Engineer: How does a small helical binder grip a surface where exposed hydrophobic side chains lie among charged groups and polar loops? The target is a Saprospiraceae protein containing a type I restriction enzyme HsdR N-terminal domain.

Its sequence: MNGLNIDFNKFIPVLKRNSQQQIFDPIRRKWIHENPEEIVRQVFILYLNQELNYSLARIAVEKQLIYNQMKRRFDLVVYNKSAEPHILIECKAPMVDFGQSTFDQAARYNMILKAPYLCITNGLYTYAAAIRFETQSFDFITALPEYPF

The starting 94-residue minibinder: QRLTREDLREMQPFVRDLLAAIRRLLRRMERRGRENGGFTPDERREYQQFKFIFRMISWFLENMDRLFDENPAEYRQQRDFVRRVARRNRRKLQ

A model of the two together, with the target as the first chain:
Amino acid sequence: MNGLNIDFNKFIPVLKRNSQQQIFDPIRRKWIHENPEEIVRQVFILYLNQELNYSLARIAVEKQLIYNQMKRRFDLVVYNKSAEPHILIECKAPMVDFGQSTFDQAARYNMILKAPYLCITNGLYTYAAAIRFETQSFDFITALPEYPF
Amino acid sequence: QRLTREDLREMQPFVRDLLAAIRRLLRRMERRGRENGGFTPDERREYQQFKFIFRMISWFLENMDRLFDENPAEYRQQRDFVRRVARRNRRKLQ
């Protein structure tokens, strides 16, 4: 299983922070209290925007939807030009290990969104997959889709 | 399962020592990279990972008193993480 090579350290200095230990979220336009998971999420947003050139307007943070009569919160959803979910991204704190079962679970939740791509990162490892809906399977990929899409 | 103030007192010097060891490892990697004309792709990935780990454990050191008092579940997750980093990398951190 080959992952994506992302230097998260490149984006740490780019984070907008204040004296109250908060990080600015440019998508939700609010200050969020700093913690390891939030650092990973905000760095990943900067990676998408500054390195991959994804428009911030295409990214939703902590999208809530109802699945099986329960609310599900998705960390990041990237939309295509038709405003359809394109990439579902889960951001975890660095202390959280993940593996194949994590992707299986994300794919099950993706039945709601039907995004063709999944991505999971903890800031140390990043893996992404292309979904094959016809066979309910996925293939790991080494790069996220090129913008624009 | 239950956290004590003794755990916090013991964890602080442990985390400081771990950060010092990671800093020394990063310096060794940097020297080897310069001497060898750069990093291989695997060396670069490992170096970047240890840099990010250093940043995250530094955050824990700066926040561990507050986490212990206000969010003990996150404190335990961070403590387990630093112990795991030390265990998995014992040889490299010597």

Analyst: It has to cover the greasy parts while giving nearby polar groups a partner or access to water. The binder presents its second and third helices to this surface. Every structure and binding outcome here comes from computation, not measurement.

Engineer: Take the mutations Gln49→Met, Lys51→Ile and Phe52→Trp. Binder Gln49 hydrogen-bonds to the backbone of target Leu124, Lys51 rests on target Asn9, and Phe52 nestles among target Phe8, Asn9, Val40, Gly123 and Leu124.

Analyst: Computed binding drops sharply, and no reliable placement emerges. Tryptophan may be too bulky for that niche, but two polar side chains disappear as well, so the cause is unresolved.

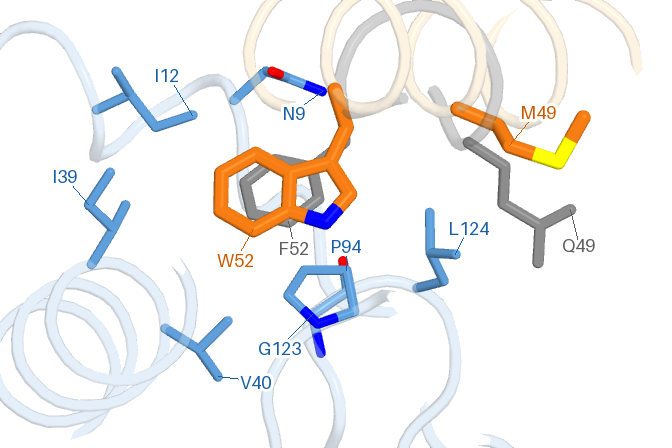
Phe52→Trp and Gln49→Met near target Asn9, Val40 and Leu124, with old side chains gray, new ones orange and target residues blue. Dashes in these pictures mark polar contacts in a single prediction; the text follows the consensus of the predictions, so the two can differ.

Engineer: What about Arg45→His, Phe52→Met and Arg55→Lys? Arg45 grazes target Asn5, Phe52 fills its niche, and Arg55 lies on target Ile12, near the like charge of target Arg17.

Analyst: This variant scores below the starting design. Met52 touches target Phe8, Ile12 and Leu124 but misses Val40 and Gly123, while His45 and Lys55 make only glancing contact. A flexible chain probably fills the niche less well than a ring.

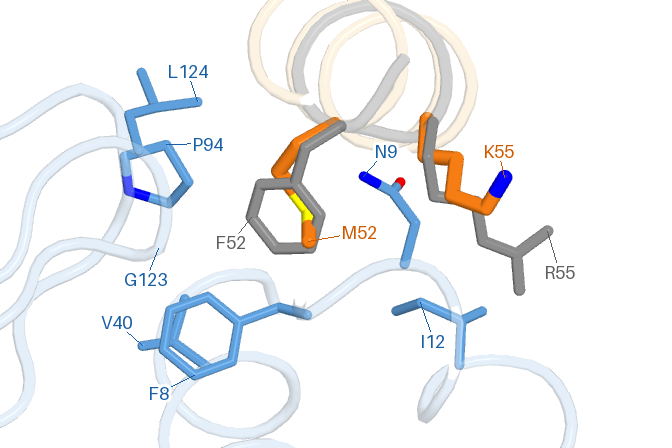
Phe52→Met and Arg55→Lys beside target Phe8, Ile12 and Leu124.

Engineer: And Gln48→Gly, Lys51→Phe and Phe81→Val? Gln48 lies against target Asp7, Lys51 against Asn9, and Phe81, on the third helix, covers target Pro94, Met95 and Leu124.

Analyst: It underperforms badly in silico, with no dependable binding arrangement. Glycine can loosen a helix and valine offers less surface than phenylalanine, though neither can be singled out.

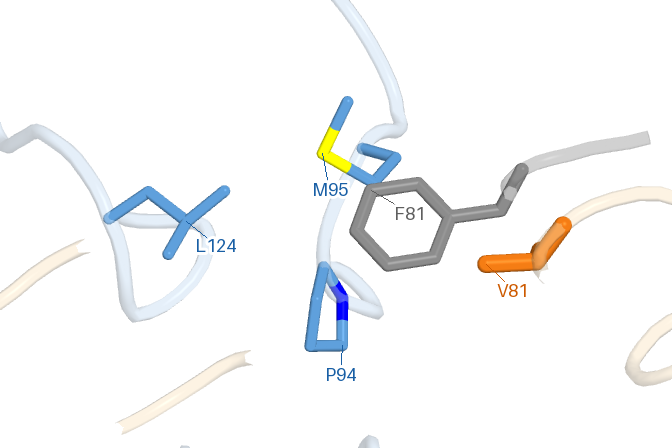
Phe81→Val near target Pro94, Met95 and Leu124.

Engineer: Consider Gln78→Tyr, Arg84→Tyr and Arg88→Lys. Gln78 touches target Met95, Arg84 hydrogen-bonds to that residue's backbone, and both arginines form salt bridges with target Asp97.

Analyst: Computed binding falls a long way. Tyr78 reaches target Pro36 as well as Met95, but Tyr84 and Lys88 find no lasting partner. Losing the polar links to this loop is a likely cost, and lysine's positive charge does not preserve the salt bridge.

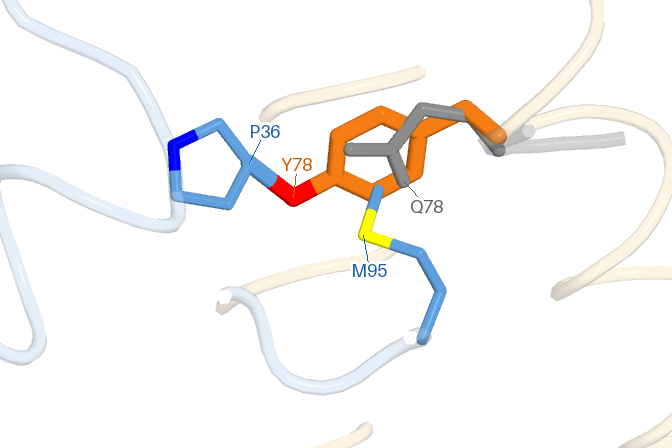
Gln78→Tyr beside target Pro36 and Met95.

Engineer: How do Lys51→His, Trp59→Tyr and Phe81→Glu fare? Lys51 meets target Asn9, and Phe81 the patch around Pro94. Trp59 spans target Glu34, Asn35 and Pro36, hydrogen-bonding to Glu34.

Analyst: They score far below the start. His51 keeps its contact, but Tyr59 holds only target Glu34, and Glu81 only Met95. A smaller ring and a charge on a hydrophobic patch plausibly both hurt.

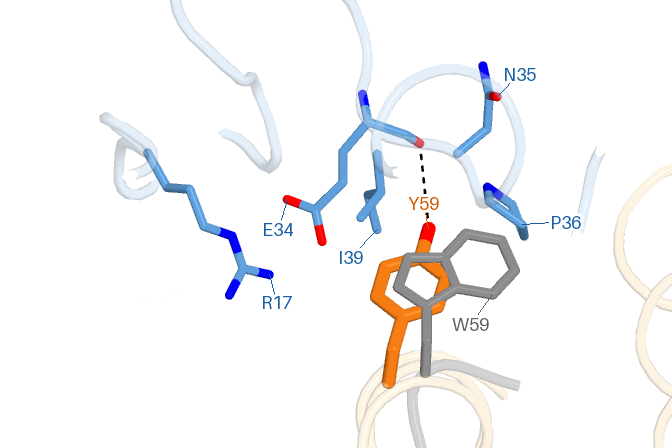
Trp59→Tyr alongside target Glu34, Asn35 and Pro36.

Engineer: Suppose Glu74→Phe comes with Phe81→Ile. Glu74 skims target Asn35 and Pro36, while Phe81 covers Pro94, Met95 and Leu124.

Analyst: Computed binding goes down steeply. Phe74 settles on target Asn35 and Pro36, yet Ile81 retains only Met95, and binder Arg84 loses its hydrogen bond. Hydrophobicity alone seems insufficient at 81, where shape may matter too.

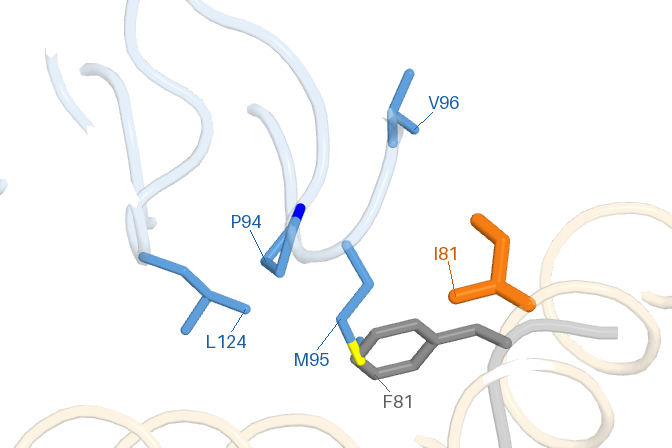
Phe81→Ile near target Pro94, Met95 and Leu124.

Engineer: What happens with Gln48→Arg, Arg55→Phe and Met56→Glu? Gln48 contacts target Asp7, Arg55 contacts Ile12, and Met56 sits against target Pro36, Ile39 and Pro94.

Analyst: Computed binding is essentially unchanged, so the starting design stays. Arg48 forms a salt bridge with target Asp7, and Phe55 covers Ile12 and Ile39, but Glu56 keeps only Pro94. Gains and losses may cancel.

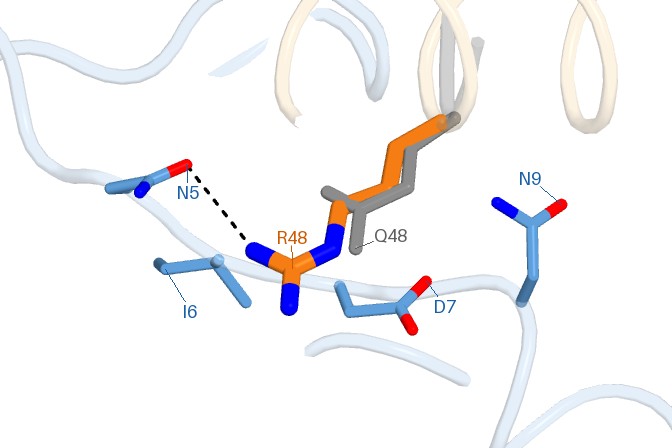
Gln48→Arg beside target Asp7 and Asn9.

Engineer: Then Arg45→Met with Met56→Phe? Arg45 has only its light touch on target Asn5, and Met56 has those same three hydrophobic neighbors.

Analyst: The pair scores about level with the start and is not kept. Met45 lies on target Tyr125 and Phe56 preserves methionine's contacts, while binder Trp59 stops packing against target Glu34. Position 56 appears to tolerate a ring without obvious benefit.

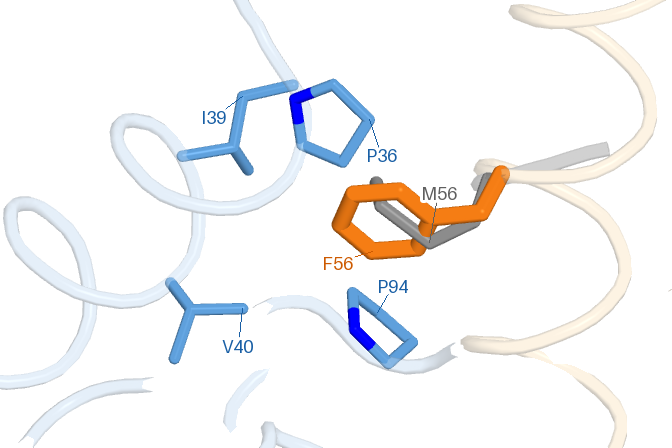
Met56→Phe among target Pro36, Ile39 and Pro94.

Engineer: What of Phe52→Met with Arg55→Gly, replacing the ring by target Phe8 and the side chain over target Ile12?

Analyst: That underperforms the start by a wide margin in silico. Met52 touches only target Asn9, and Gly55 has no stable contact. Methionine fares less poorly in the earlier variant with Lys55, so glycine may compound the loss by uncovering Ile12 or loosening the helix.

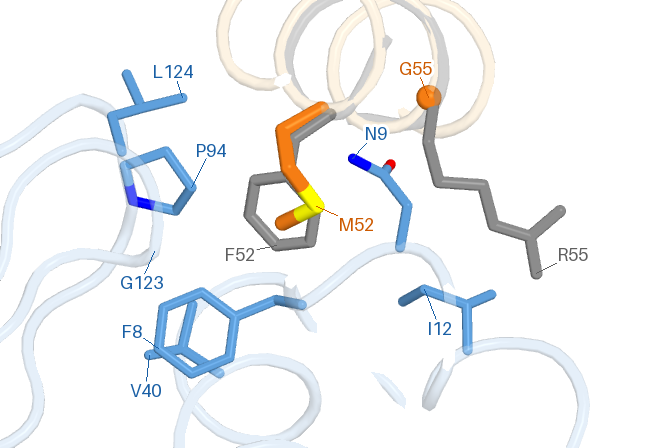
Phe52→Met and Arg55→Gly near target Phe8, Asn9 and Ile12.

Engineer: How about Ile53→Val with Arg55→His? Ile53 leans on target Leu124, and Arg55 lies on Ile12 near target Arg17.

Analyst: Computed binding goes up, and this becomes the current lead, carrying both mutations forward. Val53 and His55 keep those packing partners, although binder Phe81 leaves target Leu124. Mostly neutral histidine probably eases repulsion from Arg17 while still covering Ile12, but valine's share cannot be separated.

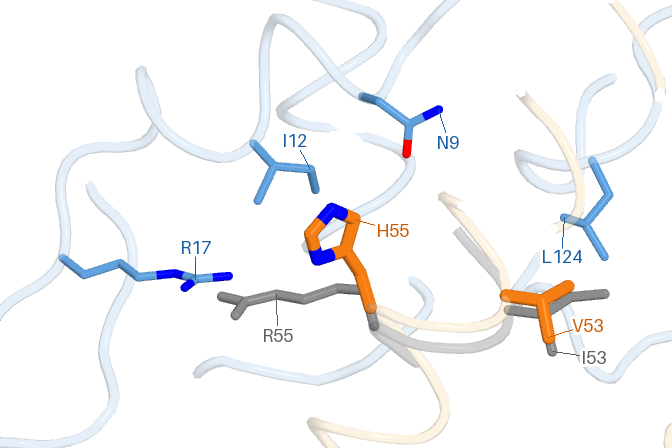
Arg55→His and Ile53→Val beside target Ile12, Arg17 and Leu124.

Engineer: On that lead, what do Phe52→Glu and Arg66→Ile do? Phe52 now also touches target Ile12, and binder Arg66 hydrogen-bonds to target Gln21.

Analyst: The variant scores far below the current lead and has no trustworthy docked position. Burying a carboxylate among hydrophobic residues should be costly, and isoleucine's side chain cannot supply arginine's hydrogen bond.

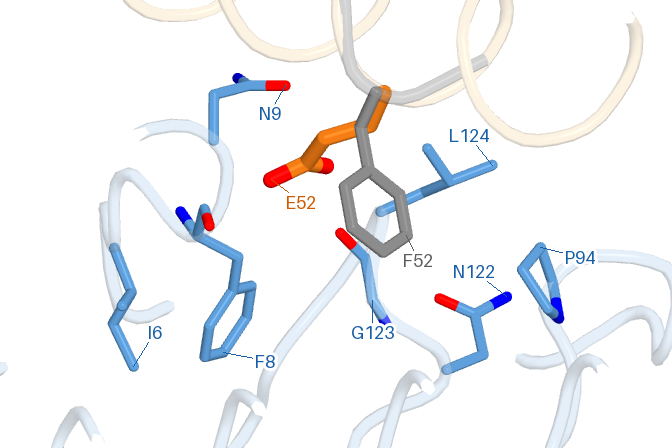
Phe52→Glu laid onto the earlier design's pose, near target Phe8, Asn9 and Leu124.

Engineer: And Gln48→Tyr, Phe52→Ala and Arg66→Gln? The old residues contact target Asp7, the niche by Phe8, and Gln21, respectively.

Analyst: Computed binding plunges, and the binder sits differently. Ala52 meets target Tyr79, while Tyr48 and Gln66 have no consistent partners. This suggests that the Phe52 ring helps fix the binder's location.

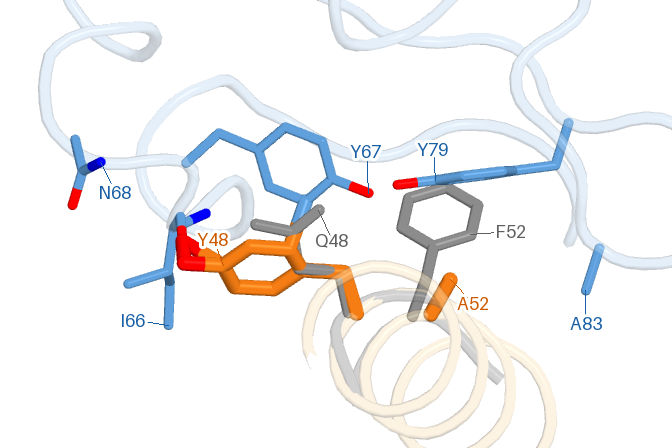
Phe52→Ala and Gln48→Tyr, with the old binder laid onto the new pose, near target Tyr67 and Tyr79.

Engineer: Take Gln48→Leu, Gln77→Met and Phe81→Leu. Gln48 touches target Asp7, Gln77 brushes Met95, and Phe81 now covers Pro94 and Met95.

Analyst: This underperforms the current lead in silico. Leu48 keeps glutamine's contacts, and Met77 makes none that persist. Leu81 meets target Met95 and Val96 but gives up Pro94, which may matter because proline stacks well against aromatic rings.

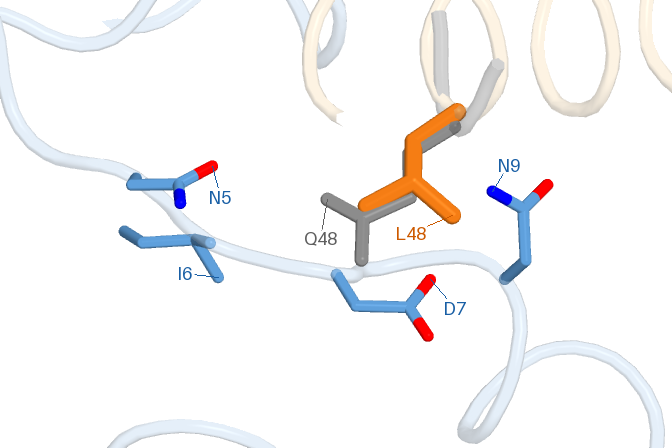
Gln48→Leu beside target Asp7 and Asn9.

Engineer: What about Lys51→Gly, at the contact with target Asn9, together with Phe81→Tyr, over target Pro94 and Met95?

Analyst: Computed binding goes down. Tyr81 retains both partners, whereas Gly51 hardly reaches target Asn9. Lost packing and a less stable helix could account for it, though tyrosine's hydroxyl may also carry a cost.

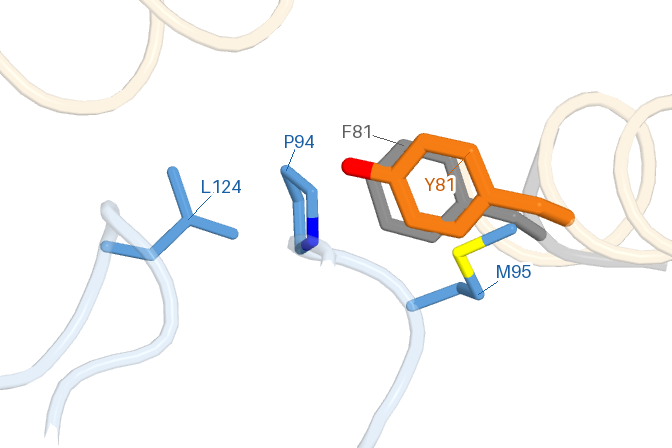
Phe81→Tyr against target Pro94 and Met95.

Engineer: And Phe81→Val with Arg84→Asn? Phe81 covers target Pro94 and Met95, while Arg84 links to the Met95 backbone and Asp97.

Analyst: The pair scores below the current lead. Val81 keeps only target Met95, and Asn84 loses both polar links. The shorter side chains probably cannot reach across the loop.

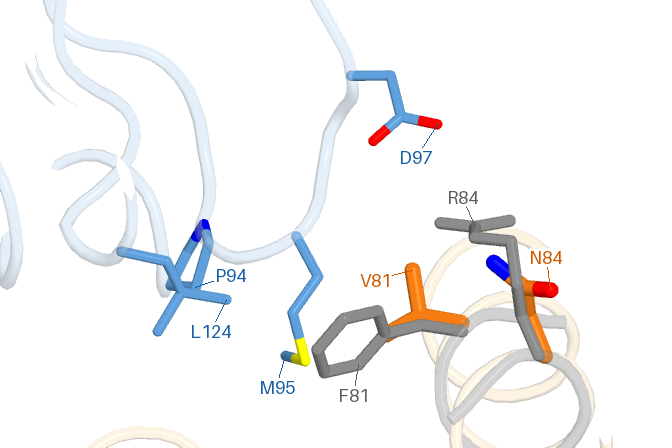
Phe81→Val and Arg84→Asn near target Pro94, Met95 and Asp97.

Engineer: Consider Asn63→Asp, Gln78→Met and Arg84→Tyr. Asn63 just brushes target Gln21, Gln78 rests on Met95, and Arg84 holds its two polar links.

Analyst: Computed binding declines. Asp63 meets target Gln21, Met78 moves to Pro36, and Tyr84 lies on Met95 without either link. Binder Phe52 also slips off target Val40 and Leu124, so the damage may extend beyond the mutated positions.

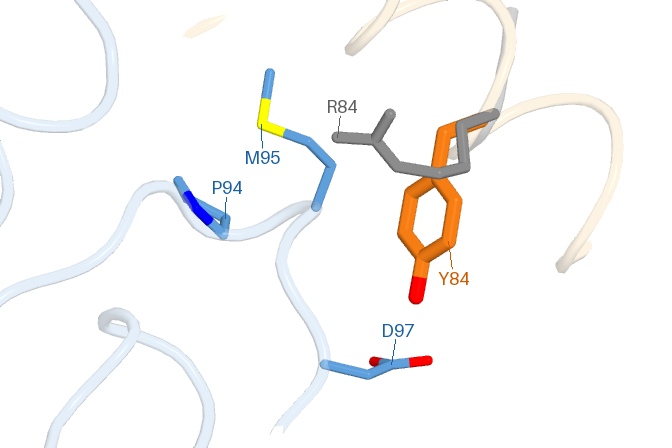
Arg84→Tyr, with the old binder laid onto the new pose, near target Met95 and Asp97.

Engineer: How do Gln48→Asn, Asn63→Arg and Phe81→Trp compare? Gln48 touches target Asp7 and makes a backbone hydrogen bond with Asn9, Asn63 skims Gln21, and Phe81 covers Pro94 and Met95.

Analyst: They outperform the current lead in silico, and all three are kept. Asn48 and Trp81 preserve the old contacts, Arg63 forms a salt bridge with target Glu34, and binder Pro41 gains a backbone hydrogen bond with target Asn5. The new charge pair and broader ring are plausible contributors, but neither is tested alone.

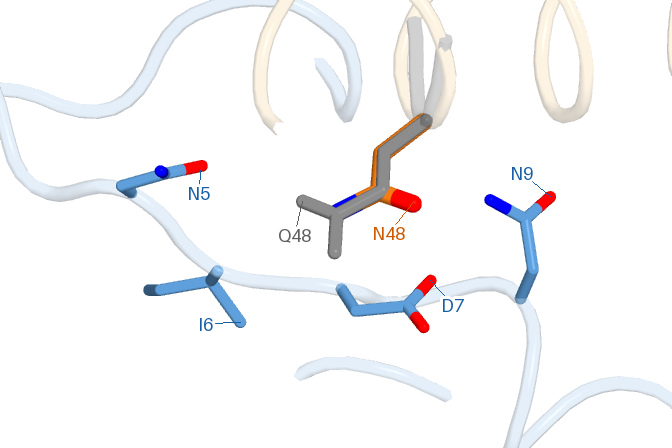
Gln48→Asn beside target Asn5, Asp7 and Asn9.

Engineer: Which design comes out best overall?

Analyst: That one, which carries Gln48→Asn, Ile53→Val, Arg55→His, Asn63→Arg and Phe81→Trp. Its computed binding is far above the start's, and its interface is confidently predicted.

Its sequence: QRLTREDLREMQPFVRDLLAAIRRLLRRMERRGRENGGFTPDERREYNQFKFVFHMISWFLERMDRLFDENPAEYRQQRDWVRRVARRNRRKLQ

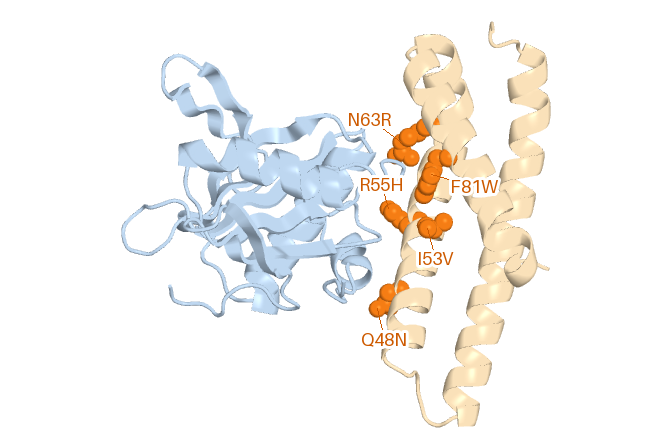
The whole final complex, with the target pale blue, the binder pale orange and side chains that differ from the start as orange spheres.

Engineer: So what does this target want from a binder?

Analyst: The predictions favor an aromatic core. Phe52 fills the niche around target Phe8, Val40 and Leu124, and every variant replacing it scores lower. Trp59 spans target Glu34 to Pro36, and phenylalanine or tryptophan at 81 covers Pro94 and Met95. Hydrophobic residues at binder positions 53 and 56 complete the packing.

Around that core, they favor matched polar partners. His55 covers target Ile12 and, in the final model, hydrogen-bonds to Arg17. Binder arginines at 63, 66, 84 and 88 meet target Glu34, Gln21, the Met95 backbone and Asp97, respectively. Position 48 keeps its contacts with several different side chains.

They disfavor acids or non-aromatic side chains at 52 and 81, glycine along the second helix's binding face, and replacing Arg84. Since the mutations always come in groups, these preferences are inferred from patterns across variants.